# Side-chain replacements in a nanobody against a YdhG-like protein

The target was a bacterial YdhG-like domain-containing protein.

Target sequence: MERFDTRVDAYISTFPPAVQLLLLQLRAIIHEEAPDVVETISWGMPTFKYKGTLVFFAGFKKHIGFYPLPSGIEAFAHELAGYHTSKGTIQFPLGAKLPEDLIRKLLRYRIAENEEKAKESRH

Starting nanobody, numbered sequentially along the chain: EVQLVESGGGLVQPGGSLRLSCAASGGTISDYDVGWFRQAPGKEREFVAAILRIIDFIAYADSVKGRFTISADNSKNTAYLQMNSLKPEDTAVYYCAKGDPDGVSDWGQGTLVTVSS

Structure prediction before any mutation:
């Protein structure tokens, strides 16, 4: 599996420049926090795997979507109060800076969760 | 093992509509991601639409946004793709898919949609 999948490059290239910028920033943060992460496309979206599915992201006309799975949303519900969220999704609007510290916290939580599940897989 | 059977394909004129169905058996689809992919002759299979139940999200490929609608009826264990404003470039074999965030685990046999004047 490739750490950088050219299909993710192709996906990002289909959006307006402002969306591309945010997606590239998010992609960079993911690789910084998870150096062993590998990229793929699942259900038409860039998907990042580290001992299982870690996170997804997607582009839209006026925001990007970041998908740390339901456990990530539940764990950081208070810090996410200012964002549009659902069971497993967070919306980040164009025109604002990404909340990098929050994104890194979500990633570290998901990384630790996947590492814990991998240790328990022998059950 | 879940078996997926698509139906509803056919020949339609540009601007027309079709509704595809994907009936599941051998297991329920209500707790899984379910979606549609398509493959045109000589091209790779591409994503069309999905209900991503694990993250509570509905995704569409840009090329079909506003024209196609995915839905499901859990009581009938069936997913649907309503296709409106069809274009010749929508011509393809449409495959139903079931899976989870790790990807597709089960595929249907496909149903042919031809959009031609």
């Amino acid at each position: 599996m490739e750490r950088f999948d050219t299909r993710v490059d192709a996906y990002i290239s289909t959006f307006p420049p402002a969306v591309q910028l945010l997606l590239l920033q998010l992609r960079a943060i993911i690789h910084e926090e998870a150096p062993d992460v590998v990229e793929t496309i699942s259900w038409g979206m860039p998907t990042f795997k580290y001992k299982g599915t870690l996170v997804f992201f997607a582009g839209f006309k006026k925001h990007i979507g970041f998908y740390p799975l339901p456990s990530g949303i539940e764990a950081f519900a208070h810090e996410l109060a200012g964002y549009h969220t659902s069971k497993g999704t967070i919306q980040f609007p164009l025109g604002a800076k990404l909340p990098e510290d929050l994104i890194r916290k979500l990633l570290r939580y998901r990384i630790a969760e996947n590492e814990e599940k991998a240790k328990e897989s022998r059950h | 093992e879940v078996q997926l059977v698509e139906s509803g394909g056919g020949l339609v004129q540009p601007g027309g509509s079709l509704r595809l169905s994907c009936a599941a058996s051998g297991g329920t689809i209500s707790d899984y991601d379910v979606g549609w992919f398509r493959q045109a002759p000589g091209k790779e299979r591409e994503f069309v639409a999905a209900i991503l139940r694990i993250i509570d999200f509905i995704a569409y490929a840009d090329s079909v946004k506003g024209r196609f609608t995915i839905s499901a009826d859990n009581s009938k264990n069936t997913a649907y793709l309503q296709m409106n404003s069809l274009k010749p470039e929508d011509t393809a074999v449409y495959y139903c898919a079931k899976g989870d965030p790790d990807g597709v685990s089960d595929w249907g046999q496909g149903t042919l949609v031809t959009v031609s004047s």

All structures and binding effects here are model predictions, and experiments might show otherwise.

## Trial 1: D33F/R53L

The replacements D33F/R53L greatly loosened the nanobody's predicted hold, so the starting design remained the parent, the best design so far. In CDR1, F33 kept the aspartate's contact with target W43 and reached M45 and F56, while CDR2 position 53 lost its glancing contact with target K87. Binder L52 also left W43, suggesting that the new ring may have disturbed neighbouring packing.

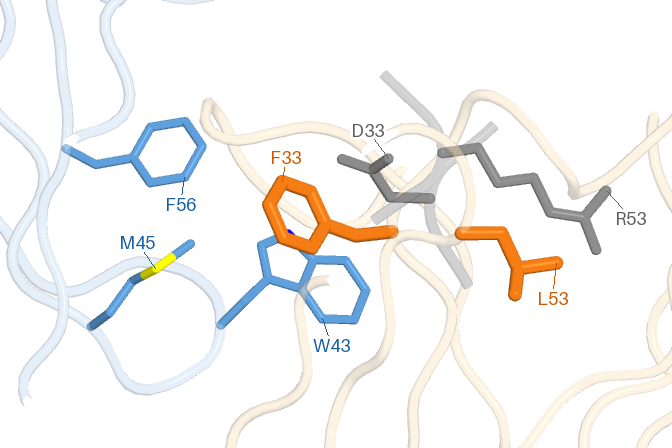
D33F/R53L near target W43, M45 and F56, with old side chains gray, new ones orange and target residues blue. These views use one predicted model apiece and draw its polar contacts as dashes; some don't hold up in repeat predictions, and the text doesn't count them.

## Trial 2: V34A/G99M

With V34A/G99M, predicted affinity fell sharply. Both original residues, in CDR1 and CDR3 respectively, had only grazed target W43. The variant could not be placed reliably on the target, leaving the cause uncertain.

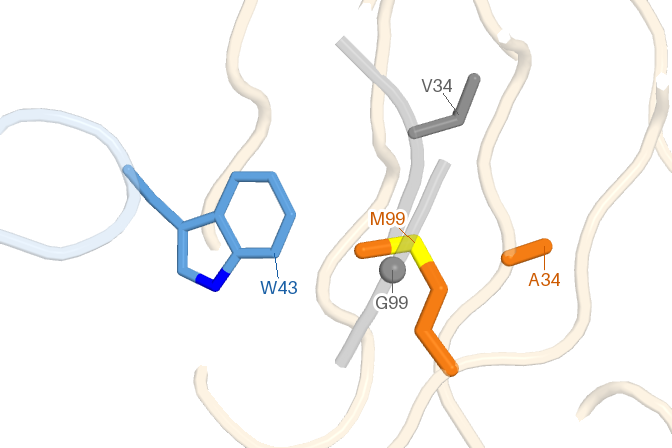
V34A/G99M beside target W43.

## Trial 3: G99F

For G99F, modelled binding deteriorated severely. Again no dependable pose emerged, but this time position 99 alone was responsible. Glycine may be needed beside target W43 for its small size or its backbone freedom.

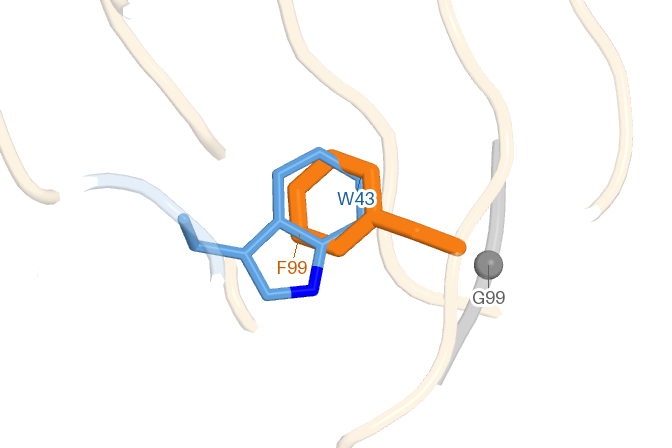
G99F laid onto the parent's pose, beside target W43.

## Trial 4: V104P

In the V104P variant, predicted binding was about as strong as in the parent. Proline packed on target W43 as this CDR3 valine had. Binder D102 gained a salt bridge to target K49, but A97 left W43 and the loop's hydrogen bonds shifted. These changes may have cancelled, and the parent was kept.

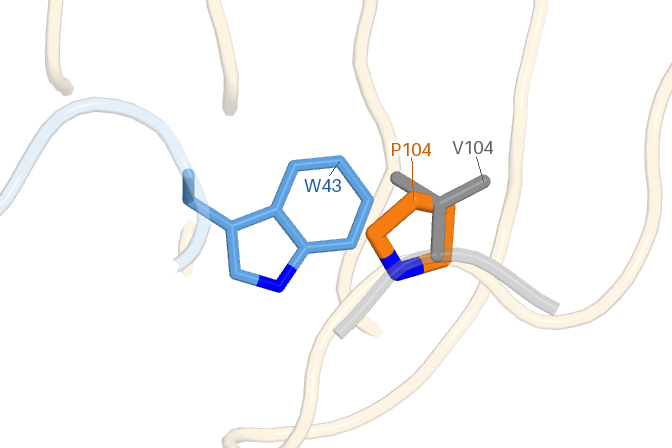
V104P against target W43.

## Trial 5: D100I

Against the parent, D100I lost on predicted affinity. The backbone hydrogen bond from this CDR3 position to target W43 survived, but the one from binder P101 to target T53 disappeared. Aspartate may help shape the loop, or suit an exposed site better than isoleucine.

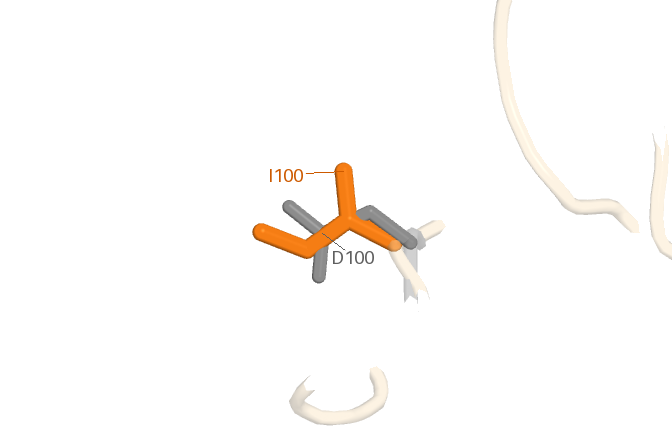
D100I, with no target residue near enough to draw.

## Trial 6: I54F/V104P

The pair I54F/V104P tightened the predicted hold and became the parent. In CDR2, I54 had only brushed target P70 and K87, whereas phenylalanine packed on L69 and P70. P104 stayed on target W43. Since V104P alone had been neutral, the gain probably came from the ring covering this nonpolar patch.

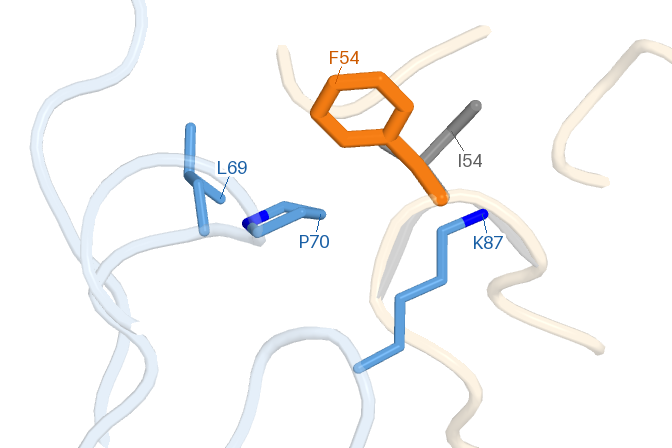
I54F with target L69, P70 and K87.

## Trial 7: L52Q/G99A

With L52Q/G99A, computed affinity dropped steeply, and no convincing complex formed. Glutamine put a polar group where CDR2 leucine had packed on target W43, and alanine added a methyl at the sensitive position 99. Either could have been responsible.

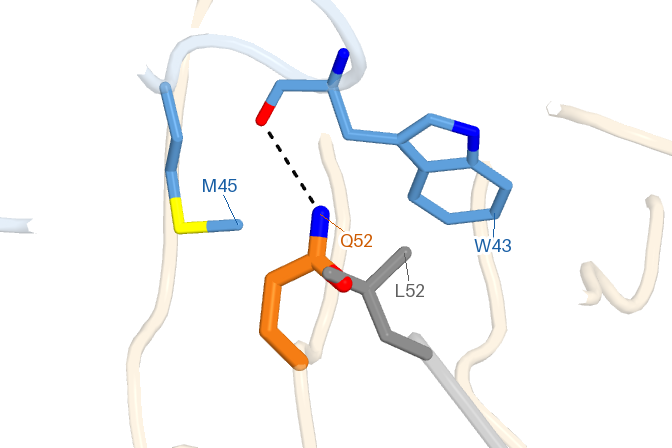
L52Q near target W43 and M45.

## Trial 8: F57Y/P104L

Predicted binding deteriorated greatly with F57Y/P104L. In CDR2, F57 had packed on target M45, F60 and Y67; tyrosine lost Y67, while L104 still met W43. Binder F54 also left target L69 and P70, so the added hydroxyl may have displaced the loop, although the leucine could have contributed.

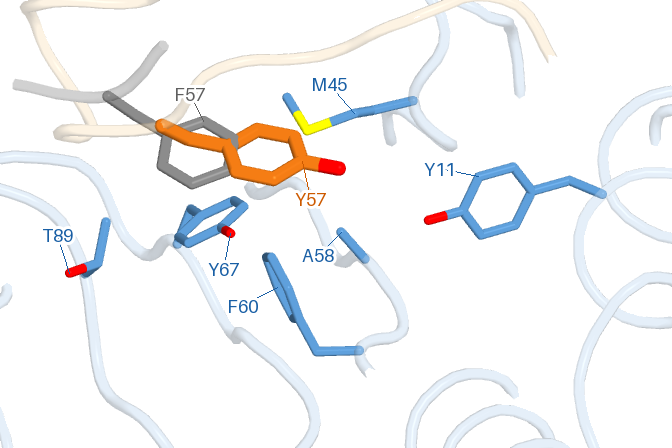
F57Y among target Y11, M45, A58, F60, Y67 and T89.

## Trial 9: L52I/F54L

The L52I/F54L variant was predicted to bind far more weakly than the parent. I52 still packed on target W43, and L54 on L69 and P70, yet CDR3 lost hydrogen bonds to target K49 and T53. Side-chain shape evidently mattered here, perhaps by setting how the whole nanobody sat.

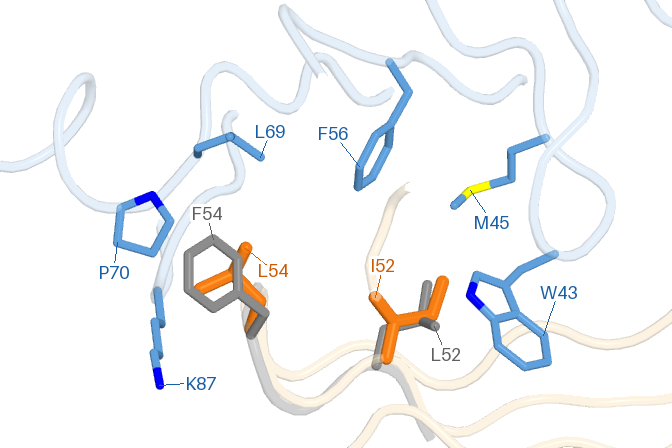
L52I/F54L with target W43, M45, F56, L69, P70 and K87.

## Trial 10: D56L/G103F

Against the parent, D56L/G103F lost heavily on modelled affinity and had no trustworthy pose. Leucine removed a CDR2 acid that had lain against the basic target K87, and phenylalanine replaced a CDR3 glycine skimming target S42 and W43. Lost charge pairing and crowding were both plausible causes.

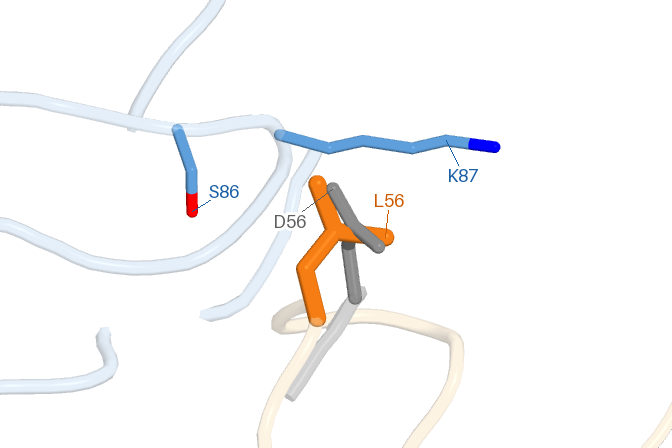
D56L beside target S86 and K87.

## Trial 11: G99Y

G99Y made the predicted hold much looser. Like phenylalanine, tyrosine left the complex without a reliable arrangement. This strengthened the inference that the glycine's position beside target W43 cannot accommodate a ring.

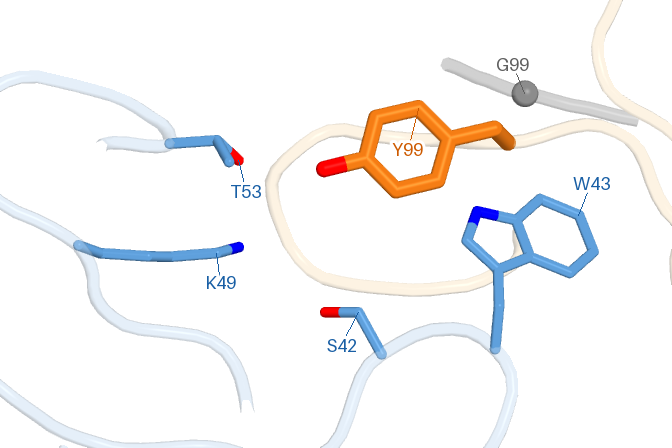
G99Y laid onto the parent's pose, near target S42, W43, K49 and T53.

## Trial 12: F54W

With F54W, predicted affinity fell. Tryptophan kept target L69 but exchanged P70 for F56, and the backbone hydrogen bond from binder P101 to target T53 was lost. The larger ring may have overfilled a space that suited phenylalanine.

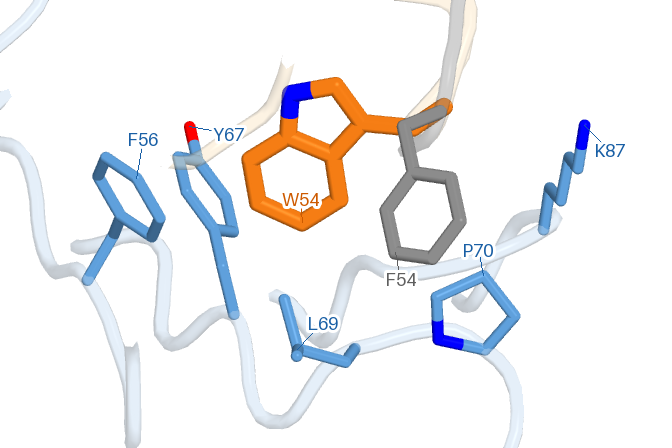
F54W with target F56, Y67, L69, P70 and K87.

## Trial 13: F57S/P104I

For F57S/P104I, computed binding deteriorated. I104 still packed on target W43, but serine made no lasting contact where phenylalanine had met target M45, F60 and Y67. Neighbouring CDR2 packing thinned, and binder D100 lost its hydrogen bond to W43. Serine was probably too small and polar, though its effect was not isolated.

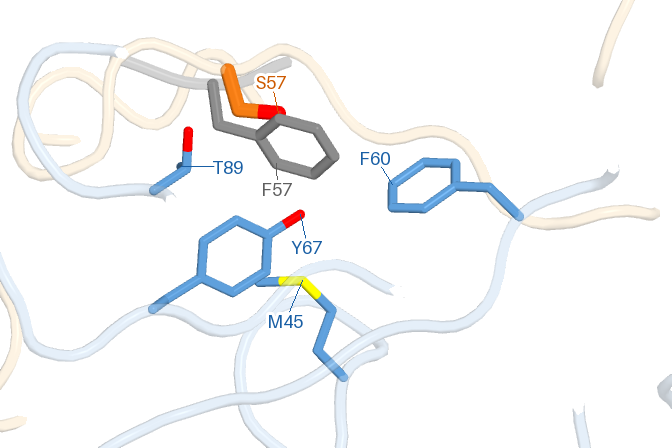
F57S facing target M45, F60, Y67 and T89.

## Trial 14: D33P/F57Y

In the D33P/F57Y variant, predicted binding was weaker than in the parent. P33 stayed on target W43, and this time Y57 retained M45, F60 and Y67. However, binder F54 lost target P70 while gaining F56, and P101 lost its hydrogen bond to target T53. Either replacement could have shifted the loops.

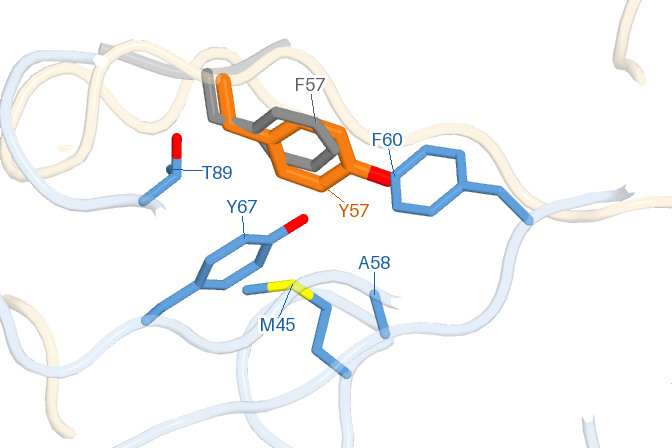
F57Y among target M45, A58, F60, Y67 and T89.

## Trial 15: R53D

Against the parent, R53D lost on predicted affinity. Both side chains made only marginal contact with target K87, so the contacts did not explain the loss. Simply placing an acid near that lysine was not enough to help.

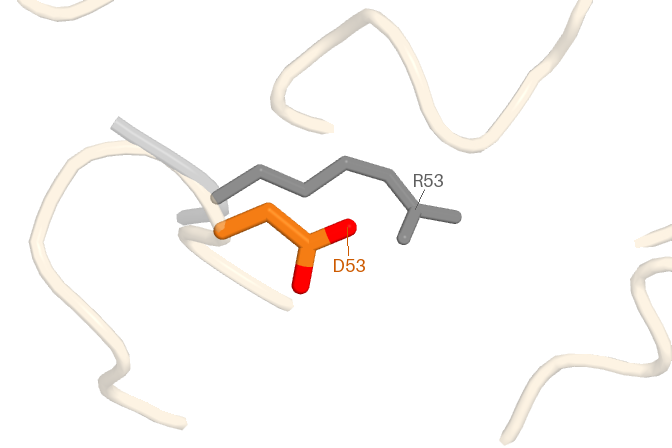
R53D, with no target residue near enough to draw.

## Trial 16: F57L

F57L tightened the modelled hold and was carried forward. Leucine kept target M45 and Y67 and traded F60 for T89. A smaller side chain that remained hydrophobic probably fitted this surface more comfortably, without the loss of packing seen with serine.

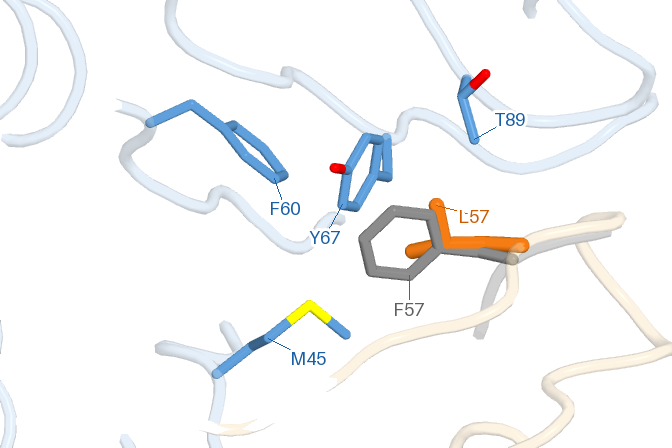
F57L with target M45, F60, Y67 and T89.

## Trial 17: D33A/P101D

With D33A/P101D, predicted affinity rose, and both replacements were kept. A33 still packed on target W43, with no charge against the indole. D101 preserved proline's packing on target T53 and F56 and added a backbone hydrogen bond to T53. Binder F54 now met target W43 and F56, and R53 made a backbone hydrogen bond to target K87, although L57 left target M45. Neither replacement could be credited alone.

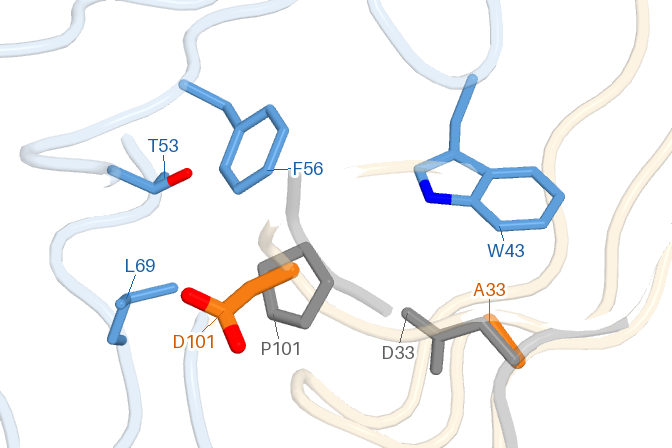
D33A/P101D with target W43, T53, F56 and L69.

## What this target wants from a binder

The best design carried D33A/I54F/F57L/P101D/V104P. Its interface was modelled with confidence, and it was predicted to bind far better than the starting nanobody.

Final sequence: EVQLVESGGGLVQPGGSLRLSCAASGGTISDYAVGWFRQAPGKEREFVAAILRFIDLIAYADSVKGRFTISADNSKNTAYLQMNSLKPEDTAVYYCAKGDDDGPSDWGQGTLVTVSS

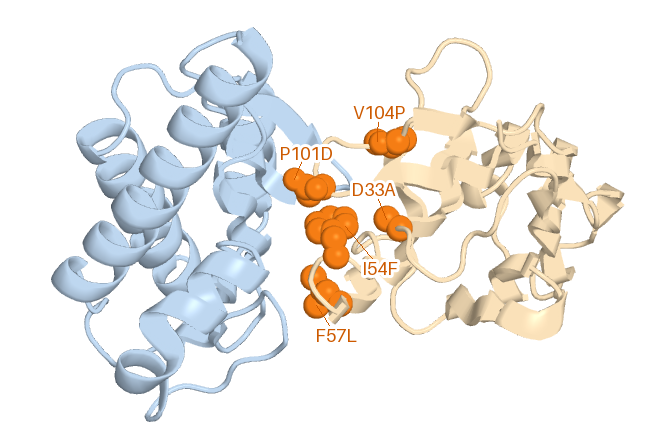
The final complex, with the target pale blue, the nanobody pale orange and side chains that differ from the start as orange spheres.

The predictions favored a nonpolar enclosure around target W43, built from binder A33, A50, L52, F54 and P104 together with framework F37 and F47. They also favored glycine at 99, since every variant with a side chain there lost its pose.

In CDR2, the preference was for moderately sized hydrophobic residues: phenylalanine at 54, ultimately against target W43 and F56, and leucine at 57, against target Y67. Binder I55, never varied, packed on target Y67, L69 and T89 and hydrogen-bonded to the G88 backbone, while R53 and D56 met target K87. In CDR3, the best design used aspartates at 100, 101 and 102, hydrogen-bonding to target W43, T53 and K49, largely through backbone atoms.

The models argued against aromatic residues at 99, tryptophan at 54, aspartate at 53 and isoleucine at 100. Phenylalanine at 33 or 103, leucine at 56, glutamine or isoleucine at 52, and tyrosine or serine at 57 were also suspect, though tested only in pairs. Overall, the predictions favored a close fit that preserved the CDR3 hydrogen bonds over added bulk.